The target is a DUF968 domain-containing protein.

Target sequence: MHLTNLAKKPPVGFKTGKPKKNKKYLDKIRQMPCCVCQRFGENQQSPTTAHHPIHERFGTEKVADEKAIPLCEGHHQGLWDQSKIAIHKEPKLWQETYGADYSYS

Starting nanobody, numbered sequentially: QVQLQESGGGLVQAGGSLRLSCAASGIEFSINVIAWYRQTPGKQRERIAIITSSGNTHYVDSVKGRFTISRDDAKNTMYLQMNSLIPEDTAVYYCNLYSFEGGELYMFWGRGTQVTVSS

Predicted starting complex, target first:
Amino acid sequence: MHLTNLAKKPPVGFKTGKPKKNKKYLDKIRQMPCCVCQRFGENQQSPTTAHHPIHERFGTEKVADEKAIPLCEGHHQGLWDQSKIAIHKEPKLWQETYGADYSYS
Amino acid sequence: QVQLQESGGGLVQAGGSLRLSCAASGIEFSINVIAWYRQTPGKQRERIAIITSSGNTHYVDSVKGRFTISRDDAKNTMYLQMNSLIPEDTAVYYCNLYSFEGGELYMFWGRGTQVTVSS
């Protein structure tokens, strides 16, 4: 057994295939109007956040920043803006009401 | 051809009640999401209430506890019961019906009905 082959391989815990962060893209998303508020005529009542789509995800792979969509906090987490259907609180109701989140990309 | 017809609008004193109706023809009501919007002059339409095909409802804060949306799929009709009306509720009210068929959004609008709440 050649120890040099095993010693030169990266540890299993280091992934080189993780999506690269794109802060500039996410900052652009945060400056946009909420896409759900715009499409369905709701008054936006919280700042826009970047939401990484969840309705198509299988397993634990992270969604690339370039797939993020602009959702106000109320349509996203709904932690302080409780005036909207929040996708992370009610993902099925959100999808039934607004369609799949990835259709906004 | 899909048609939506609102009715039940009119003039009412503050504190009063109205019941709006929206009748649909040319479309199967039961598979659609149904909403009420309202619009005041110079402003964009605001969605104030929804009821989904599964019967789940959501309201904007300004009407919660005062307005109730309901649907009667057998009659192809939906309703908005409006209680404890205030002058700020004065608007044209539109019914809206939509569905996601094959991933496509299909959306239809009524012509609107005026609601005027006097103080």

All structures and changes in binding described here are computed, and none has been measured.

## Step 1: S53R

S53R leaves predicted binding unchanged. Neither side chain at this CDR2 position makes a steady contact, so the added charge appears to find no partner. Binder V33 gains packing against target T97, but the starting design remains the current lead.

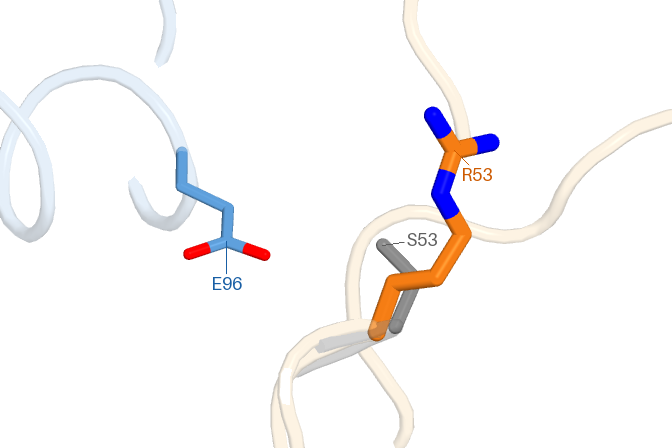
S53R near target E96, with the old side chain in gray, the new one in orange and the target in blue. Dashes in these pictures mark polar contacts in a single prediction; the text follows the consensus of the predictions, so the two can differ.

## Step 2: N56R

N56R gives a better predicted binder and becomes the current lead. In CDR2, asparagine rests only against target L93, whereas arginine lies along K92, L93 and E96 on a target helix and forms a salt bridge with E96. This pairing and the wider packing probably outweigh the nearby positive charge of K92. In the framework, Q44 gains a hydrogen bond to target N43, while Y37 loses one to the target F40 backbone.

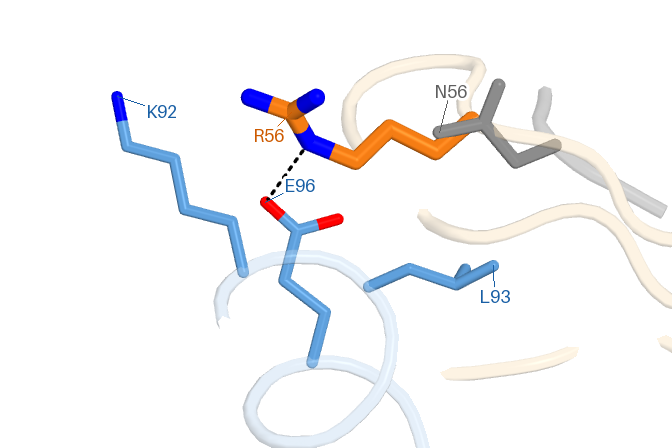
N56R with target K92, L93 and E96.

## Step 3: Y98H+G103N

With Y98H+G103N, predicted binding is improved, and both CDR3 mutations are carried forward. The smaller histidine preserves the tyrosine's packing on target F40 and its hydrogen bond to the target T97 backbone. Binder G103 has no steady contact, but N103 makes a backbone hydrogen bond with target R39. That bond may contribute, although the two mutations are not tested separately.

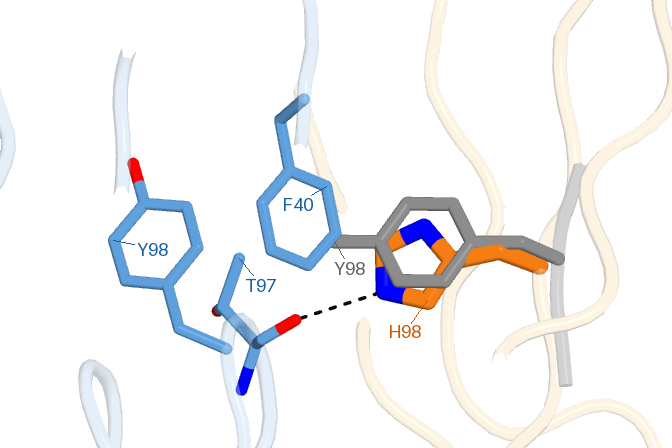
Binder Y98H with target F40, T97 and Y98.

## Step 4: M107Q

M107Q has no clear effect on predicted affinity and is not retained. The CDR3 methionine lies against target F40, while the more polar glutamine makes no steady contact. This part of the packing around F40 therefore seems dispensable.

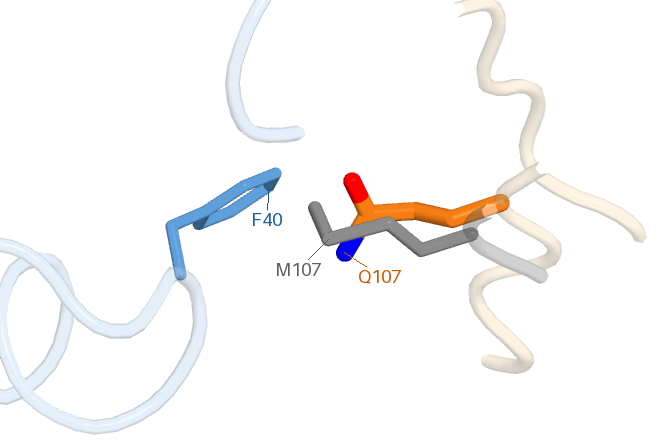
M107Q beside target F40.

## Step 5: T57R+L105I

T57R+L105I produces a large predicted loss. In CDR3, L105 packs against both R39 and F40 of the target, but isoleucine reaches only R39, and the bond from binder N103 to R39 disappears. In CDR2, T57 only grazes target L93, and arginine makes no steady contact. Isoleucine branches closer to the backbone than leucine and may fit poorly, though T57R could share the blame.

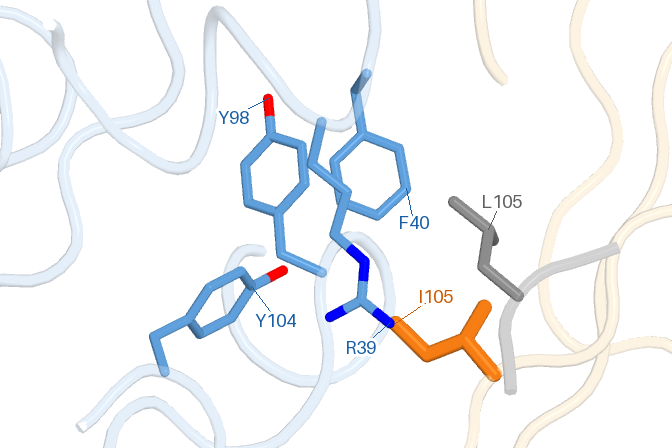
L105I with target R39, F40, Y98 and Y104.

## Step 6: N103D+L105A

N103D+L105A is predicted to bind much more weakly. The short alanine still touches target R39 but no longer reaches F40. Aspartate could in principle pair with R39, yet it only brushes that residue, and the backbone hydrogen bond is lost. Either mutation could account for the result.

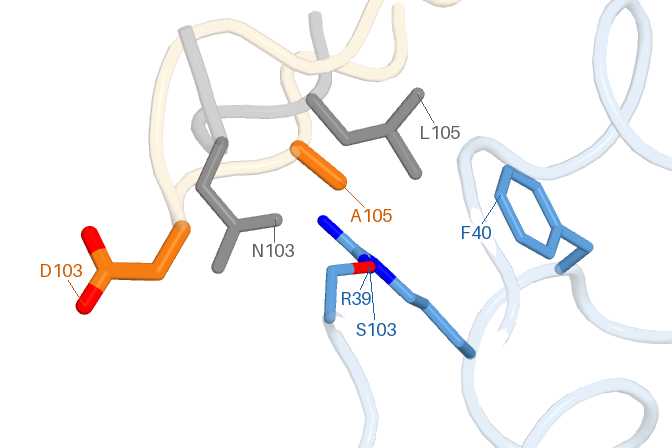
L105A and N103D with target R39, F40 and S103.

## Step 7: S54R+L105Y

Predicted affinity is far lower with S54R+L105Y. In CDR2, arginine replaces the serine's hydrogen bond to target E96 with packing and forms no salt bridge. Tyrosine touches target R39 and F40 as leucine does, but binder N103 loses its bond to R39. The lost bonds and the bulkier ring are plausible causes that this step cannot separate.

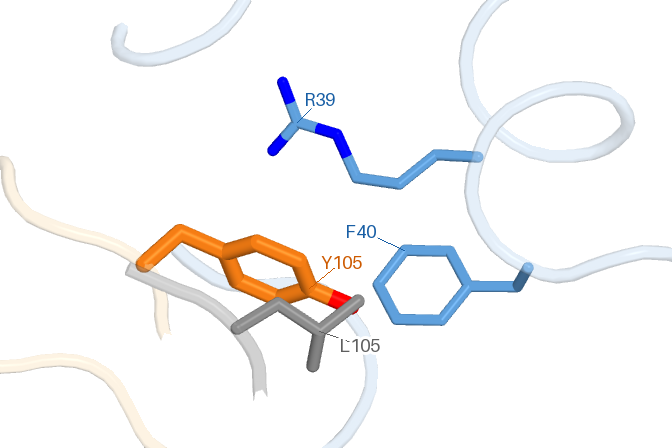
L105Y against target R39 and F40.

## Step 8: N32M+S99T

N32M+S99T yields a predicted gain and becomes the current lead. Neither position 32 in CDR1 nor position 99 in CDR3 contacts the target steadily, before or after mutation, and binder V33 loses its packing on target T97. The contacts do not explain the gain, and an effect on loop shape is only a possibility.

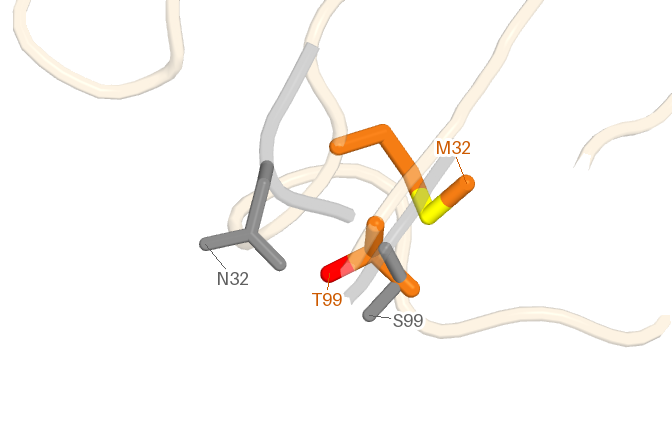
N32M and S99T, with no target residue close enough to be drawn.

## Step 9: I50V+T57I

Predicted binding is essentially unchanged by I50V+T57I, so the current lead stands. Both CDR2 positions remain marginal: valine skims target I85 and T97 as isoleucine does, and residue 57 stays in faint contact with target L93. Modest changes in size and polarity seem tolerated where contact is so light.

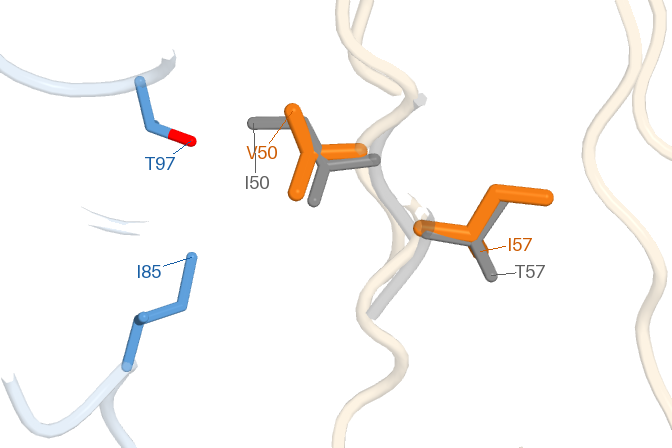
I50V and T57I with target I85 and T97.

## Step 10: R56K+L105K

R56K+L105K is a poorer predicted binder. K56 keeps the salt bridge to target E96 and the contacts with K92 and L93, but no longer packs against E96. K105 still lies on target R39 and F40, now bringing a positive charge to a site that already has one. The loss may reflect that charge, the absence of arginine's broad, flat end at position 56, or both.

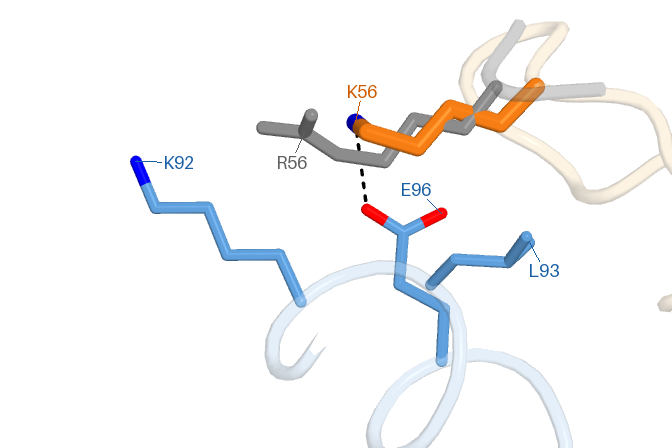
R56K with target K92, L93 and E96.

## Step 11: F100I+N103D

F100I+N103D makes no appreciable difference to predicted binding and is set aside. In CDR3, F100 spans target R39, F40, Y98 and G99, whereas isoleucine touches only Y98, so the ring's broad coverage appears unnecessary. D103 retains the backbone hydrogen bond to target R39. Its tolerance here points toward L105A as the main cause of the loss in step 6, although the backgrounds differ.

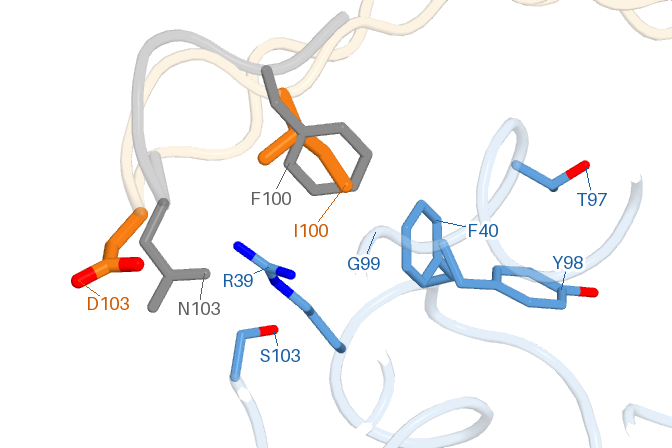
F100I and N103D with target R39, F40, T97, Y98, G99 and S103.

## Step 12: S54N

With S54N, predicted affinity stays level and the current lead is kept. Asparagine maintains the serine's hydrogen bond to target E96 and adds some packing against it. Either small polar side chain seems able to serve this acidic residue.

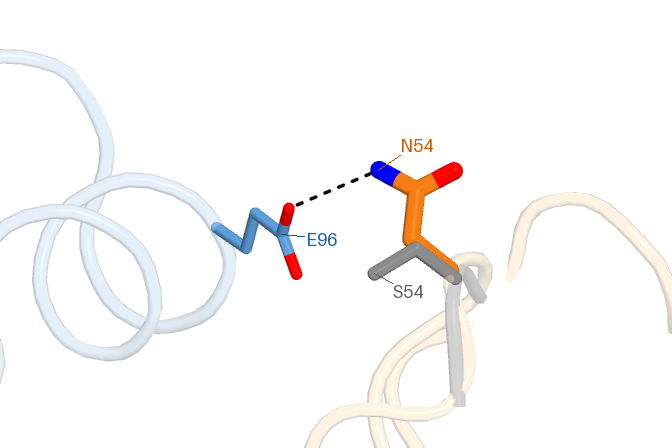
S54N beside target E96.

## Step 13: I50S+L105D

I50S+L105D sharply reduces predicted binding. Aspartate forms a salt bridge with target R39 but gives up the leucine's packing on R39 and F40. S50 loses the faint contact with target I85, and binder H58 and H98 lose their packing on target L93 and T97, respectively. The new charge pair apparently cannot make up for the nonpolar contact removed across the two sites.

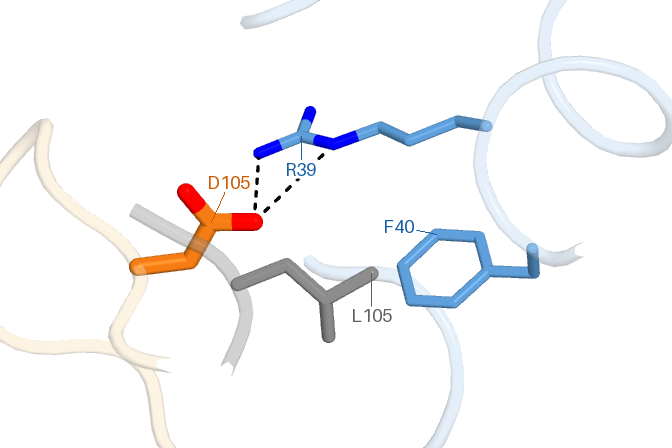
L105D with target R39 and F40.

## Step 14: L105F

L105F alone gives a much poorer predicted binder. Phenylalanine contacts target R39 and F40 just as leucine does, but binder F100 loses its packing on both, and binder H98 no longer rests on target T97. The larger, rigid ring probably disturbs its CDR3 neighbors. This isolated mutation shows that the predictions ask for more than hydrophobicity at position 105.

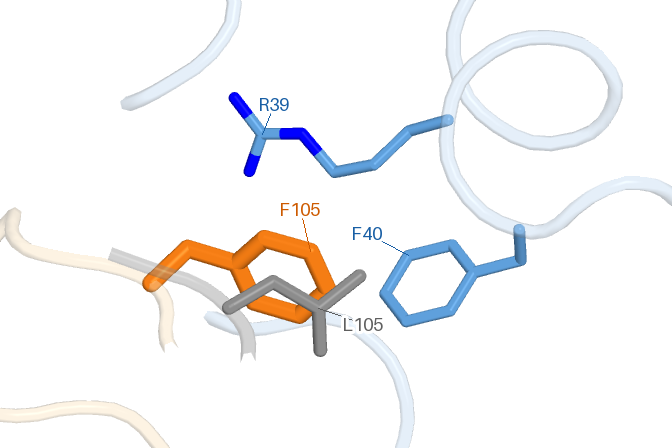
L105F against target R39 and F40.

## Step 15: S53P+F100L

S53P+F100L brings neither a predicted gain nor a loss, and is not carried forward. Proline packs on target E96 where serine has no steady contact, and binder S54 gains a backbone hydrogen bond with E96. L100 keeps target F40 and Y98 but gives up R39 and G99. The effects may cancel, or each may be small.

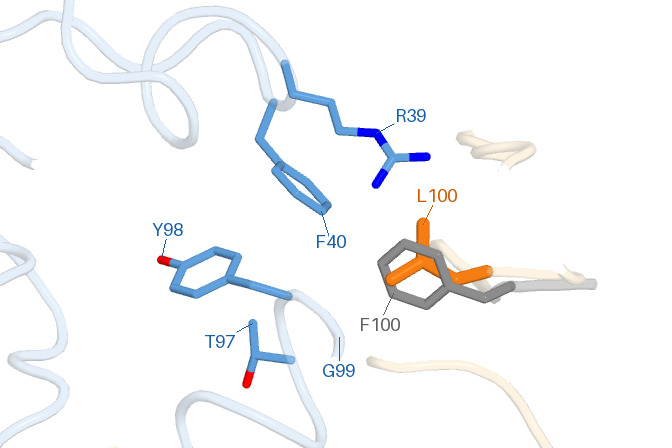
F100L with target R39, F40, T97, Y98 and G99.

## Step 16: I50L+L105W

For I50L+L105W, the predicted loss is large. L50 remains peripheral, adding only a slight touch on target L93. Tryptophan extends beyond target R39 and F40 to Y98 and G99, while binder F100 and H98 lose the same contacts as with L105F. The repeated pattern suggests crowding by the large ring, although I50L is not tested alone.

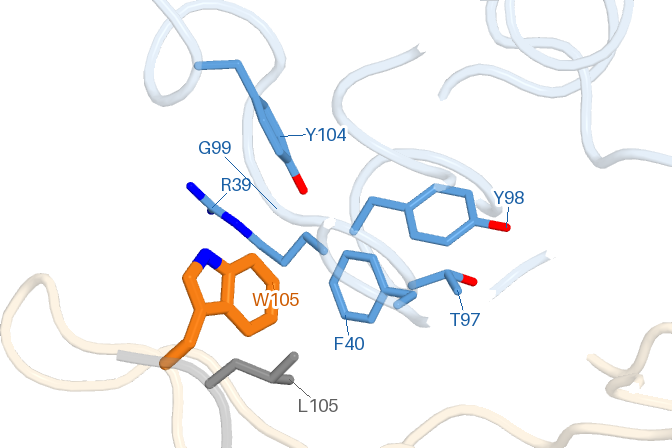
L105W with target R39, F40, T97, Y98, G99 and Y104.

## Step 17: T52I+L105F

T52I+L105F is predicted to bind far more weakly. In CDR2, isoleucine packs on target L93 and E96 but lacks the hydroxyl that lets threonine hydrogen-bond to E96. Binder S54 also loses its bond to E96, while binder R56 leaves target K92 and gains a salt bridge with E90. F105 again contacts target R39 and F40. Because L105F alone causes a large predicted loss, the cost of T52I is uncertain.

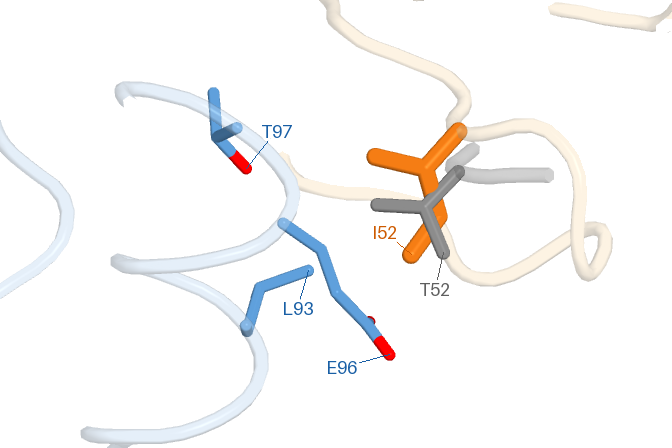
T52I with target L93, E96 and T97.

## Step 18: R56L+F100R

Predicted binding is reduced by R56L+F100R. L56 still packs on target K92 and L93 but cannot form the salt bridge to E96. R100 keeps target Y98 and G99 and hydrogen-bonds to target S103, but it loses the packing on R39 and F40 and places its charge near R39. The missing salt bridge and the new repulsion may both contribute.

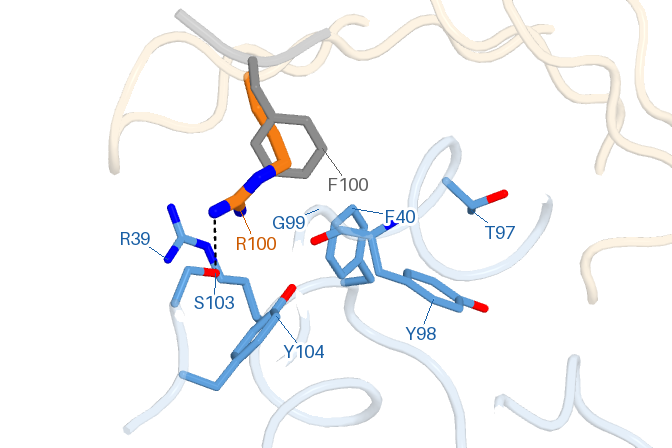
F100R with target R39, F40, T97, Y98, G99, S103 and Y104.

## Step 19: F29I+F100L

F29I+F100L leaves predicted affinity about where it was and is not adopted. Position 29 in CDR1 has no steady contact with either side chain. L100 touches only target Y98, again suggesting that a smaller nonpolar residue can stand in for the phenylalanine.

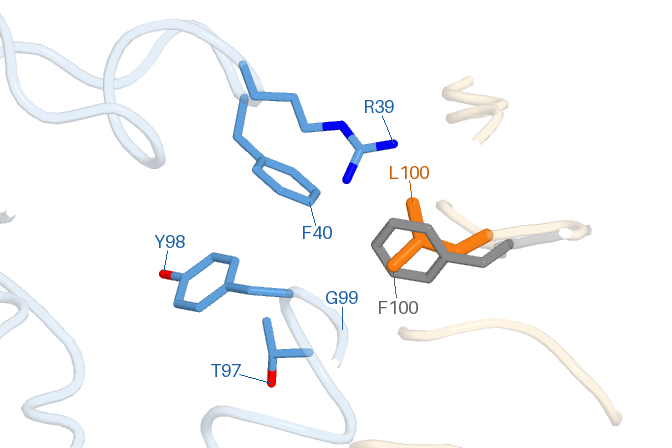
F100L with target R39, F40, T97, Y98 and G99.

## Final design and target preferences

The best design overall is the lead from step 8, carrying N32M+N56R+Y98H+S99T+G103N. It is predicted to bind much more tightly than the starting nanobody, with moderate confidence in the modelled interface.

Final sequence: QVQLQESGGGLVQAGGSLRLSCAASGIEFSIMVIAWYRQTPGKQRERIAIITSSGRTHYVDSVKGRFTISRDDAKNTMYLQMNSLIPEDTAVYYCNLHTFEGNELYMFWGRGTQVTVSS

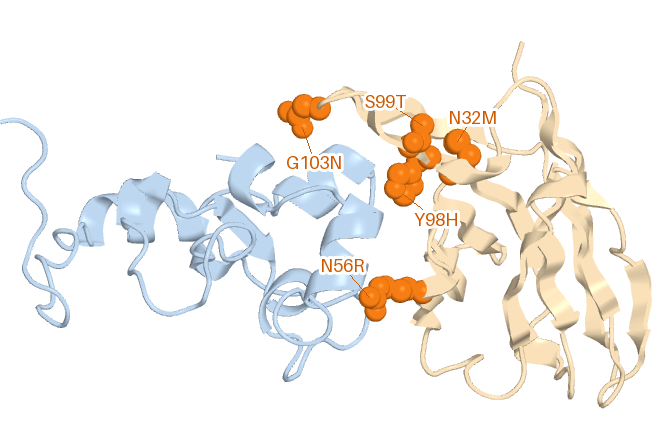
The final complex, with the target in pale blue, the binder in pale orange and the side chains that differ from the start as orange spheres.

On the target helix bearing K92, L93 and E96, the predictions favor arginine at binder position 56, where it combines packing with a salt bridge to E96. Lysine and leucine there appear only in poorer predicted binders, each alongside another mutation. Small hydrogen-bonding residues also suit E96: threonine at binder position 52, and serine or asparagine at 54.

At target R39 and F40, the predictions favor leucine at binder position 105. Every design replacing it has lower predicted affinity, whether the substitute is smaller, differently branched, charged or aromatic, though only phenylalanine is tested alone. Nearby, binder H98 packs on F40 and bonds to the target T97 backbone, while asparagine or aspartate at binder position 103 can make the backbone bond to R39. Binder position 100 accepts phenylalanine, leucine or isoleucine, and 107 tolerates glutamine.

Binder Q44, R47 and H58, which are never varied, complete the interface through polar contacts with target N43, E42 and Y98 and packing on I85 and L93. M32 and T99 are favored as a pair despite lacking direct contacts. The predictions argue against bulky rings at binder position 105 and, less firmly, against placing positive charge beside target R39, trading the packing on R39 and F40 for a salt bridge, or giving up the polar bonds to E96.